Fitting a helical minibinder to a TNase-like domain

A tryptophan on one strand of a bacterial TNase-like domain-containing protein is the landmark of this site, which also takes in neighboring strands and a histidine-bearing loop. Every structure and binding outcome here comes from computation, not measurement.

Target: MRYRTRLITCGITAITLAFAAQAAALEQRVPARVKRVIDGDTFKVEARVWPGITAQANVRVRGVDTPEIRRAKCGEFERRRGRAARDFVRGVIGERVWLVNVTHGKFGRRVVASVLLADGRDLATLLLATGHAQPYRGGRRPKWC

Starting binder: NYAEYFQFLRQIFQQAIEELAEEGGEGAEELAEETAALLSMLEEAFRRYQQRGEISEEDDEEMADIVRSFLKRMQ

This is the structural model for those sequences.
């Protein structure tokens, strides 16, 4: 046990440093220009996916849900909150964002990403902190009434 | 930086292949095979760039064409 523990500790230290470096190298930021805010958790961008090449995409903000504006199950109460969330995002998002850890990646369609604003703030964190969003990981949407 | 763009697109290609494999069916399987072929071509072209330490006009055009082909197919 002590022999294995000492070897593991040396190997763990080296592996831990390599793992941390590898994880940092795998985190990506895709620069994108905001085209249109659709609602509080969805907006359209042009993303730079290659030097000299952009692709349009609808971005779904990872980890959150905002109230619906059109087909709101909780009626006008939900629609009003949905418009408030959209207006909040319009006020803070700016013209350029970073898309982080893009998934479901059929560009030209909807993608899921974490969104960093130009000033470094995370959009999902802002939406949760202001009460415009609830946590969401997929499946059934949370209720807005 | 080409290396960052390449790593991003590699992940996107791999996700697209996985999603098409989960979807299944003749159309999805064919598109998955085509996407994998494009990824292979992109990886090879990028490897030549890495070996030379600079991008040739030919490799730049080849990689851009592969990216455009992928985007067109994914619409």
């Amino acid at each position: 046990m002590r022999y294995r523990t000492r070897l593991i500790t040396c190997g763990i230290t080296a592996i831990t440093l390599a793992f941390a470096a590898q994880a940092a190298a795998l985190e990506q930021r895709v620069p994108a220009r905001v085209k249109r805010v659709i609602d509080g958790d969805t907006f359209k961008v042009e993303a730079r996916v290659w030097p000299g090449i952009t692709a349009q995409a609808n971005v779904r903000v990872r980890g959150v849900d905002t109230p619906e504006i059109r087909r709101a199950k909780c009626g006008e109460f939900e629609r009003r909150r949905g418009r408030a969330a959209r207006d909040f995002v319009r006020g803070v998002i700016g013209e350029r964002v970073w898309l982080v850890n893009v998934t479901h990646g059929k560009f030209g369609r909807r993608v899921v990403a974490s969104v960093l604003l130009a000033d470094g703030r995370d959009l999902a964190t802002l939406l949760l902190a202001t009460g415009h969003a609830q946590p969401y990981r997929g499946g059934r949407r949370p209720k807005w009434c | 930086n080409y290396a960052e763009y390449f790593q991003f697109l590699r992940q996107i290609f791999q996700q697209a292949i996985e999603e098409l494999a989960e979807e299944g069916g003749e159309g999805a399987e064919e598109l998955a095979e085509e996407t994998a072929a494009l990824l292979s071509m992109l990886e090879e072209a990028f490897r030549r760039y890495q070996q030379r330490g600079e991008i040739s006009e030919e490799d730049d055009e080849e990689m851009a064409d592969i990216v455009r082909s992928f985007l067109k197919r994914m619409q």

The binder has three helices. From helix 1, Y2, Y5, F6 and L9 gather around the target's W50, while F8 through E19 reach toward its V102–F107 stretch. Helix 3 meets the target's W50, I53 and A55. Each trial edits the parent, the best binder so far.

Q: What do Q11K, E19M and L20F do in helix 1?

A: They are predicted to improve binding and are kept. K11 gives up glutamine's hydrogen bond to target Q28, M19 trades packing on H104 for a brush with F107, and position 20 stays off the target. Binder I55 and D60 gain contacts with W50, but no single edit can take credit.

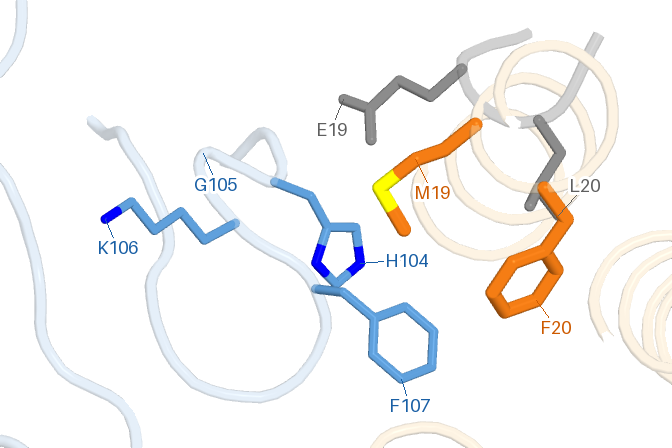
E19M and L20F near target H104–F107, with old side chains gray, new ones orange and target residues blue. The close-ups each come from a single predicted structure, whose polar contacts are dashed; the text follows the consensus of the predictions, so the two can differ.

Q: How do E4Q, I12M, E61A and A64K fare?

A: Computed to be favorable, they form the new parent. M12 keeps isoleucine's packing on target V102 and H104 and adds a backbone hydrogen bond to H104. K64, in helix 3, settles against I53, while Q4 and A61 make no lasting contact. Binder K11 now hydrogen-bonds to N101 and L71 to R109, though the I55 and D60 contacts lapse.

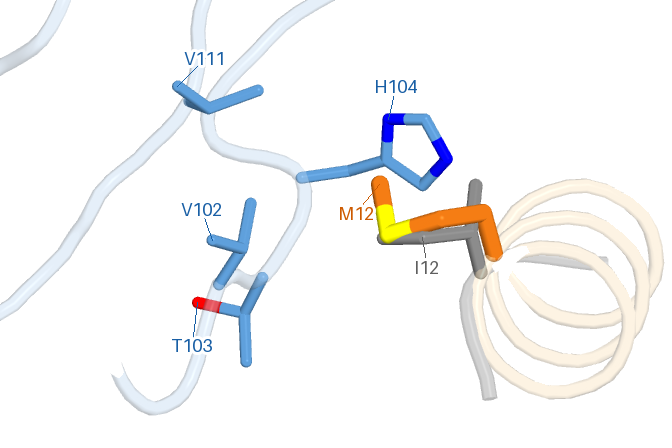
I12M beside target V102, T103, H104 and V111.

Q: What follows from M12I, Q15M and R52Q?

A: They are predicted to diminish binding, so the parent stays. I12 loses target V102 and the bond to H104. M15 still meets T103 but lacks the amide that glutamine offers H104's backbone. Q52, in helix 2, is off the interface, so a looser hold on the loop is the likely cause.

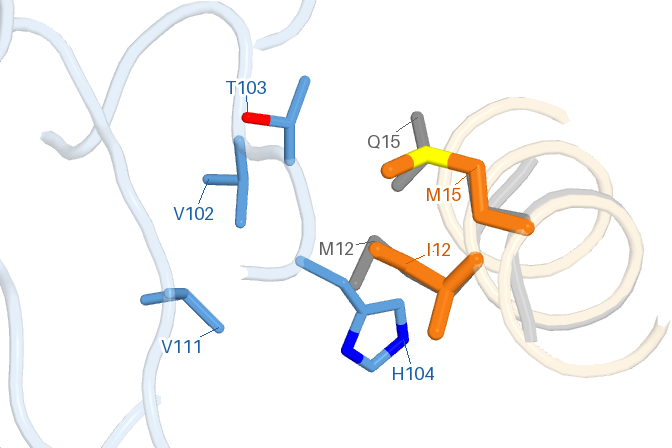
M12I and Q15M beside target V102–H104 and V111.

Q: And F6Y, M12N and A16S?

A: This set is computed to be strongly unfavorable. Y6 packs more closely on target W50, but N12 leaves V102 and H104 for F107, and S16 drifts from H104. Binder K11 loses its hydrogen bonds. A short, polar asparagine probably cannot replace methionine's greasy reach.

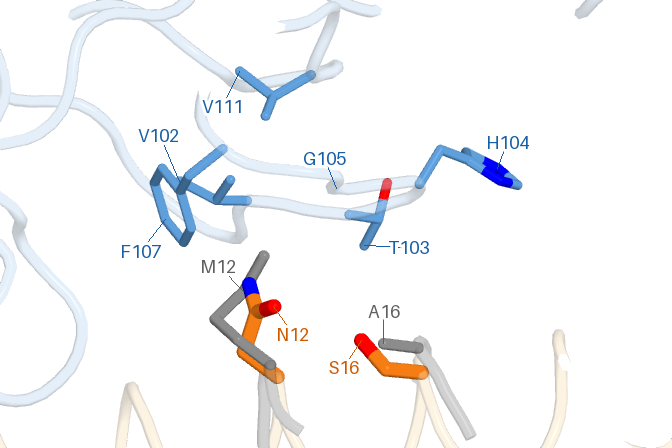
M12N and A16S along target V102–G105, F107 and V111.

Q: What about Y5D, L9W, F20Y and K64R?

A: They are predicted to impair binding severely, and no reliable binding geometry emerges. In the parent, Y5 spans target R48–P51 and L9 rests on W50. A small charged group at one and a bulky ring at the other plausibly disrupt that patch.

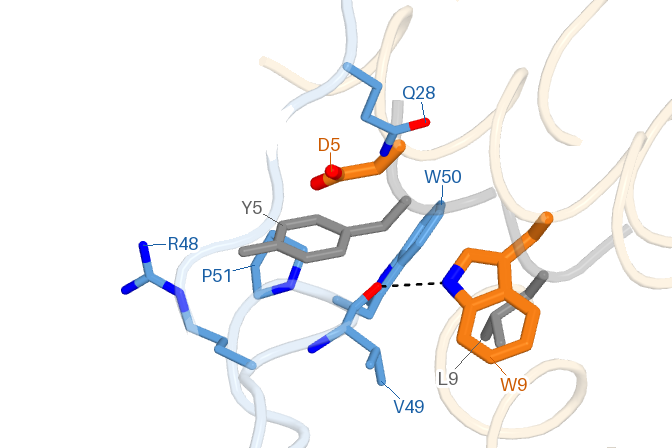
Y5D and L9W near target Q28 and R48–P51.

Q: How does the parent take Y2F, F6L and K64E?

A: The change is computed to be unfavorable. F2 still covers target W50 and P51, L6 still grazes W50, and E64 still meets I53 despite its reversed charge. Binder L71 loses its backbone bond to R109, but the contacts explain little else.

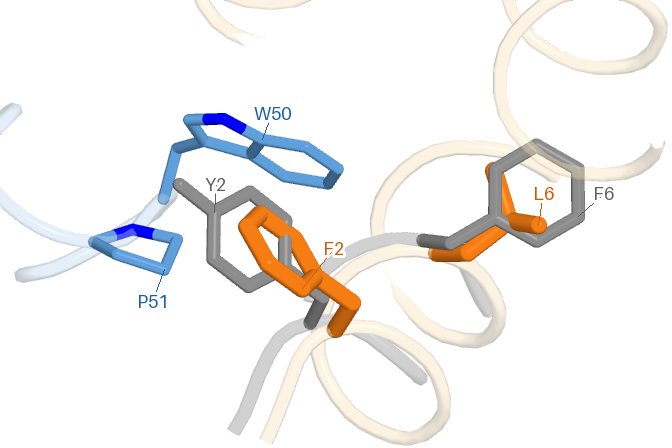
Y2F and F6L beside target W50 and P51.

Q: What happens with Y5L and K64M?

A: Predicted binding diminishes sharply. L5 keeps target V49–P51 but loses R48, while M64 holds I53. Hydrogen bonds to N101, H104 and R109 also go. Leucine may be too short to replace tyrosine's broad ring.

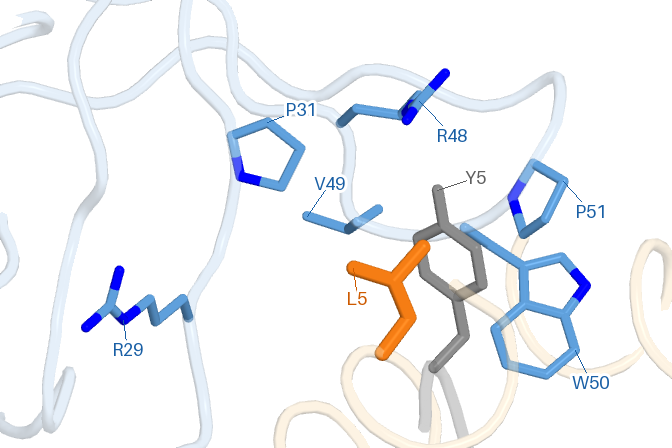
Y5L near target R48–P51, R29 and P31.

Q: What comes of Q7N, L42A and V67R?

A: They are computed to be highly unfavorable, leaving the binder's placement uncertain. Q7 and L42 only skim the target in the parent, but V67 rests on its W50 and I53. A long, charged arginine probably fits poorly between those nonpolar groups.

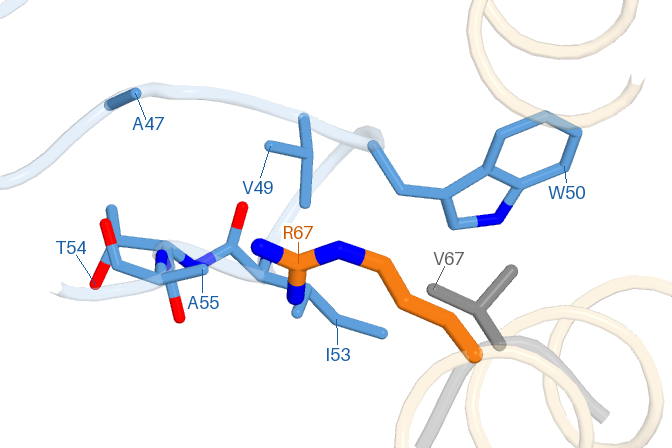
V67R, overlaid on the parent's pose, near target W50, I53 and A55.

Q: What is the effect of F8W and Q15R?

A: The pair is predicted to impair binding greatly. W8 touches the same target valines as phenylalanine, V30, V49 and V102, but R15 gives up T103 and the bond to H104. Binder K11 loses its hydrogen bonds too. Either larger side chain might displace the helix.

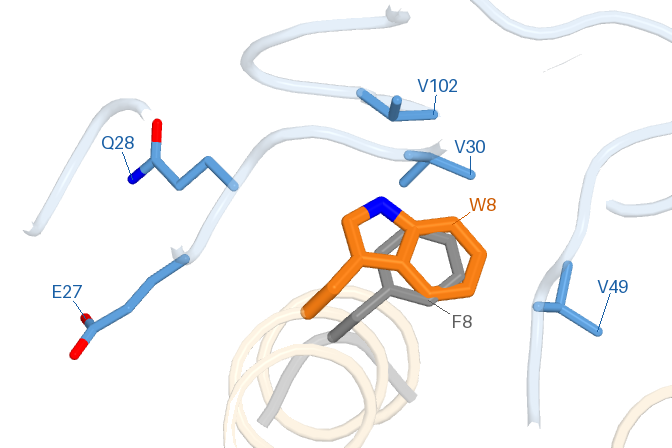
F8W among target V30, V49 and V102.

Q: Where do Y5D, F8Y and L71R lead?

A: The result is computed to be very unfavorable, with no trustworthy complex. The edits remove Y5's ring, bring a hydroxyl to F8's valine patch, and add charge where L71 meets target A55 and R109. Any could contribute.

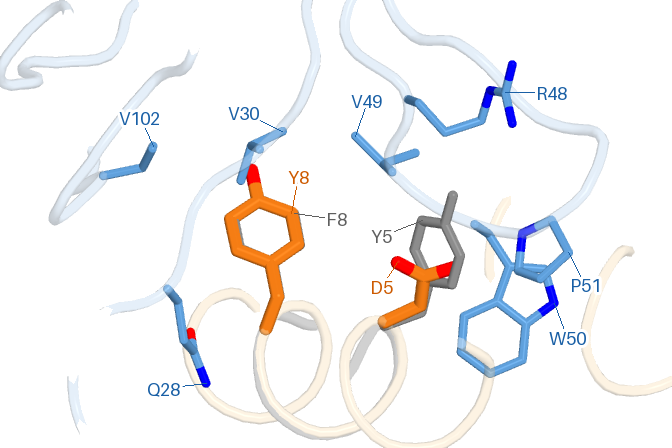
Y5D and F8Y, overlaid on the parent's pose, near target V30, R48–P51 and V102.

Q: How do F8I and R68Y compare with the parent?

A: They are predicted to diminish binding markedly. I8 touches target Q28 and V30 but misses V49 and V102, while Y68 meets I53 as arginine does. Binder K11 and Q15 lose their hydrogen bonds. Isoleucine seems unable to bridge the valines.

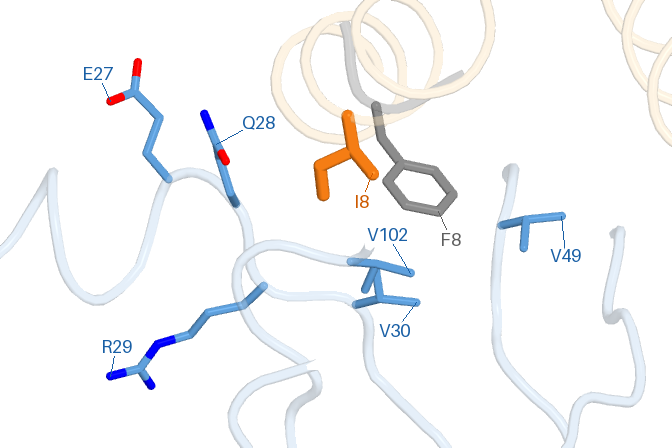
F8I near target Q28, V30, V49 and V102.

Q: What do Q7Y and K11V bring?

A: They are computed to be strongly unfavorable, and the binder shifts. Y7 finds no steady partner. V11 packs against target V102–H104 and V111 but cannot make lysine's hydrogen bonds, and binder M12 loses V102 and its bond to H104. The new packing apparently fails to compensate.

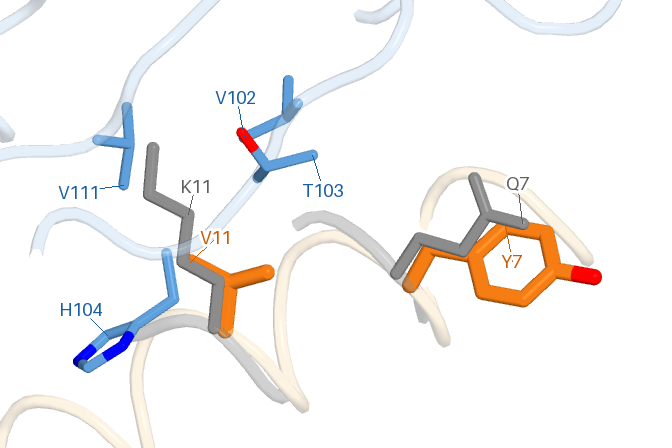
K11V and Q7Y with target V102–H104 and V111, the parent overlaid on the new pose.

Q: What about Q15V and R68W?

A: A large drop in binding is predicted. V15 touches target T103 and H104 without glutamine's hydrogen bond, and W68 stays on I53. Binder F8 and M12 both lose V102, suggesting that Q15 helps align the helix with the loop.

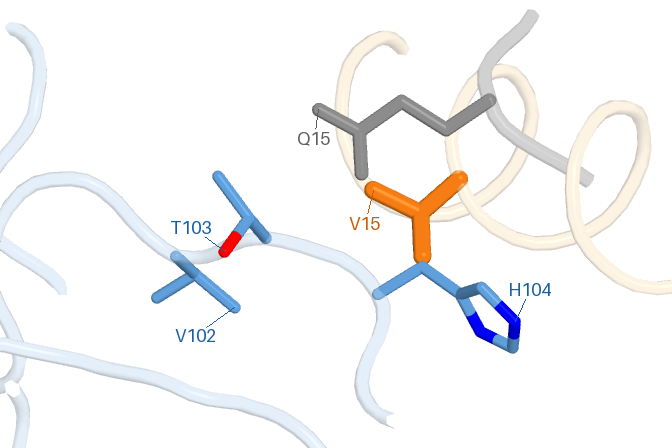
Q15V beside target V102–H104.

Q: How do Y5S, K64V, V67M and L71Q turn out?

A: They are predicted to impair binding heavily, and no dependable pose appears. Serine cannot span target R48–P51 as tyrosine does, but helix 3's contacts with W50, I53 and A55 are edited too, so the cause is unresolved.

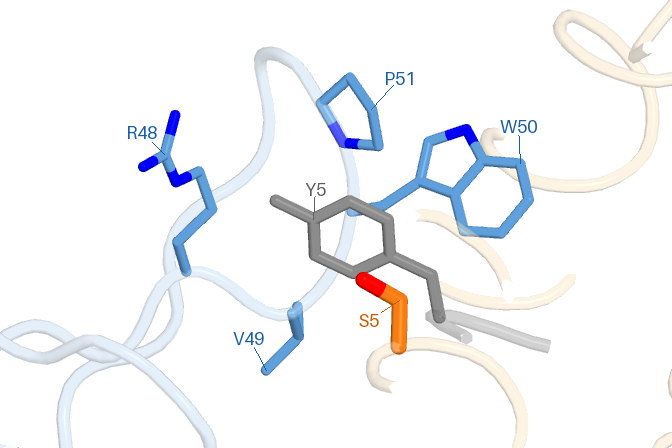
Y5S near target R48–P51.

Q: And Y5I, Q15A and A16F?

A: This combination is computed to be highly unfavorable. I5 retains only target W50, A15 touches H104 without bonding to it, and F16 merely grazes H104 despite its size. Helix 1 seems to loosen at both the strand and the loop.

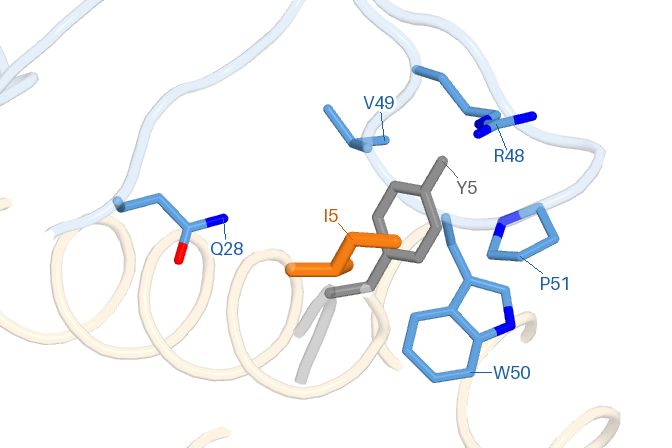
Y5I near target Q28 and R48–P51.

Q: What results from Y2F, F6Y, K11L and L71I?

A: They are predicted to diminish binding. F2 and Y6 both pack on target W50, but L11 abandons N101 and V102, and I71 keeps A55 without the backbone bond to R109. Those lost polar links may explain the decline.

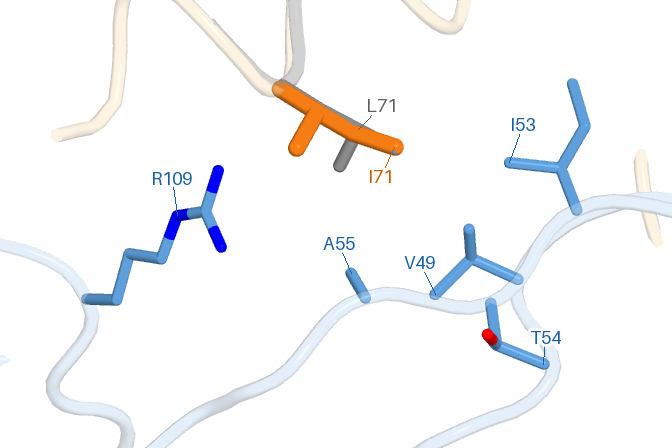
L71I near target I53, A55 and R109, the parent overlaid on the new pose.

Q: What do Y5M, F8L, F20M and L71M do?

A: Computed to be very unfavorable, they give no credible docked arrangement. All four side chains remain hydrophobic, but the rings facing target R48–P51 and the valines are gone. Shape probably matters as well as greasiness.

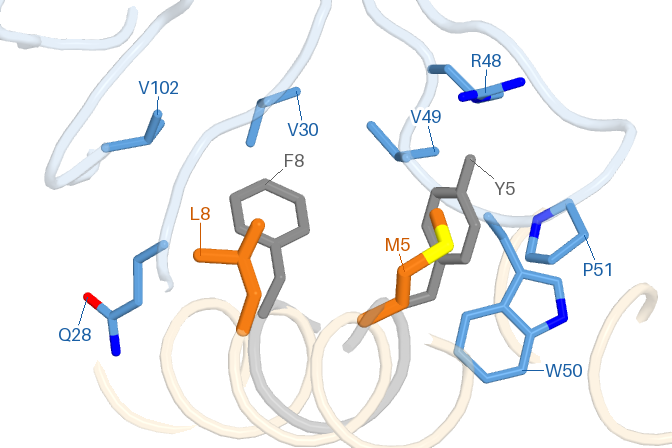
Y5M and F8L near target V30, R48–P51 and V102.

Q: What follows from E18A and M41R, in helices 1 and 2?

A: They are predicted to boost binding and are kept. Neither position holds the target before or after. Binder I55, D60 and K64 gain contacts with target W50, while V67 loses W50 and Q75 loses R109. The same gains occur in unfavorable trials, so the contacts leave this result unexplained.

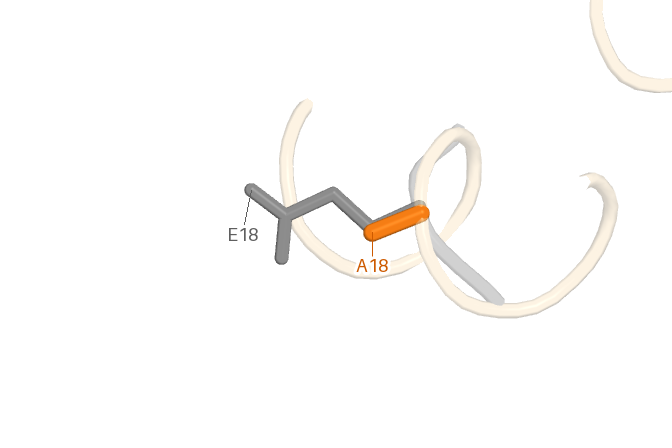
E18A, with no target residue close enough to be drawn.

The best design is this last parent, predicted to bind far better than the start through a confidently modelled interface. It carries E4Q, Q11K, I12M, E18A, E19M, L20F, M41R, E61A and A64K.

Final binder: NYAQYFQFLRKMFQQAIAMFAEEGGEGAEELAEETAALLSRLEEAFRRYQQRGEISEEDDAEMKDIVRSFLKRMQ

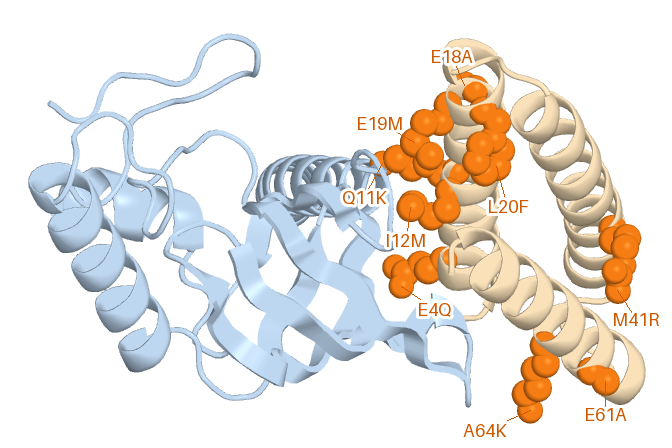
The final complex, target pale blue and binder pale orange, with side chains that differ from the start as orange spheres.

Because edits come in groups, lessons about single positions are inferences. The predictions favor surrounding target W50 with binder Y2, Y5, F6, L9, I55 and M63, plus a hydrogen bond from D60. They especially favor tyrosine at 5, spanning R48–P51, and phenylalanine at 8, bridging V30, V49 and V102.

Along the target's loop, they favor hydrogen-bond donors at K11 and Q15 for the backbone of V102 and H104, and flexible, nonpolar methionines at 12 and 19 against H104. Binder E23 adds a salt bridge to K106. In helix 3, long side chains at 64 and 68 cover target I53, and leucine at 71 meets A55 and R109.

The predictions argue against replacing the rings at 5 and 8, removing the donors at 11 and 15, shortening M12, or putting arginine at the nonpolar positions 67 and 71.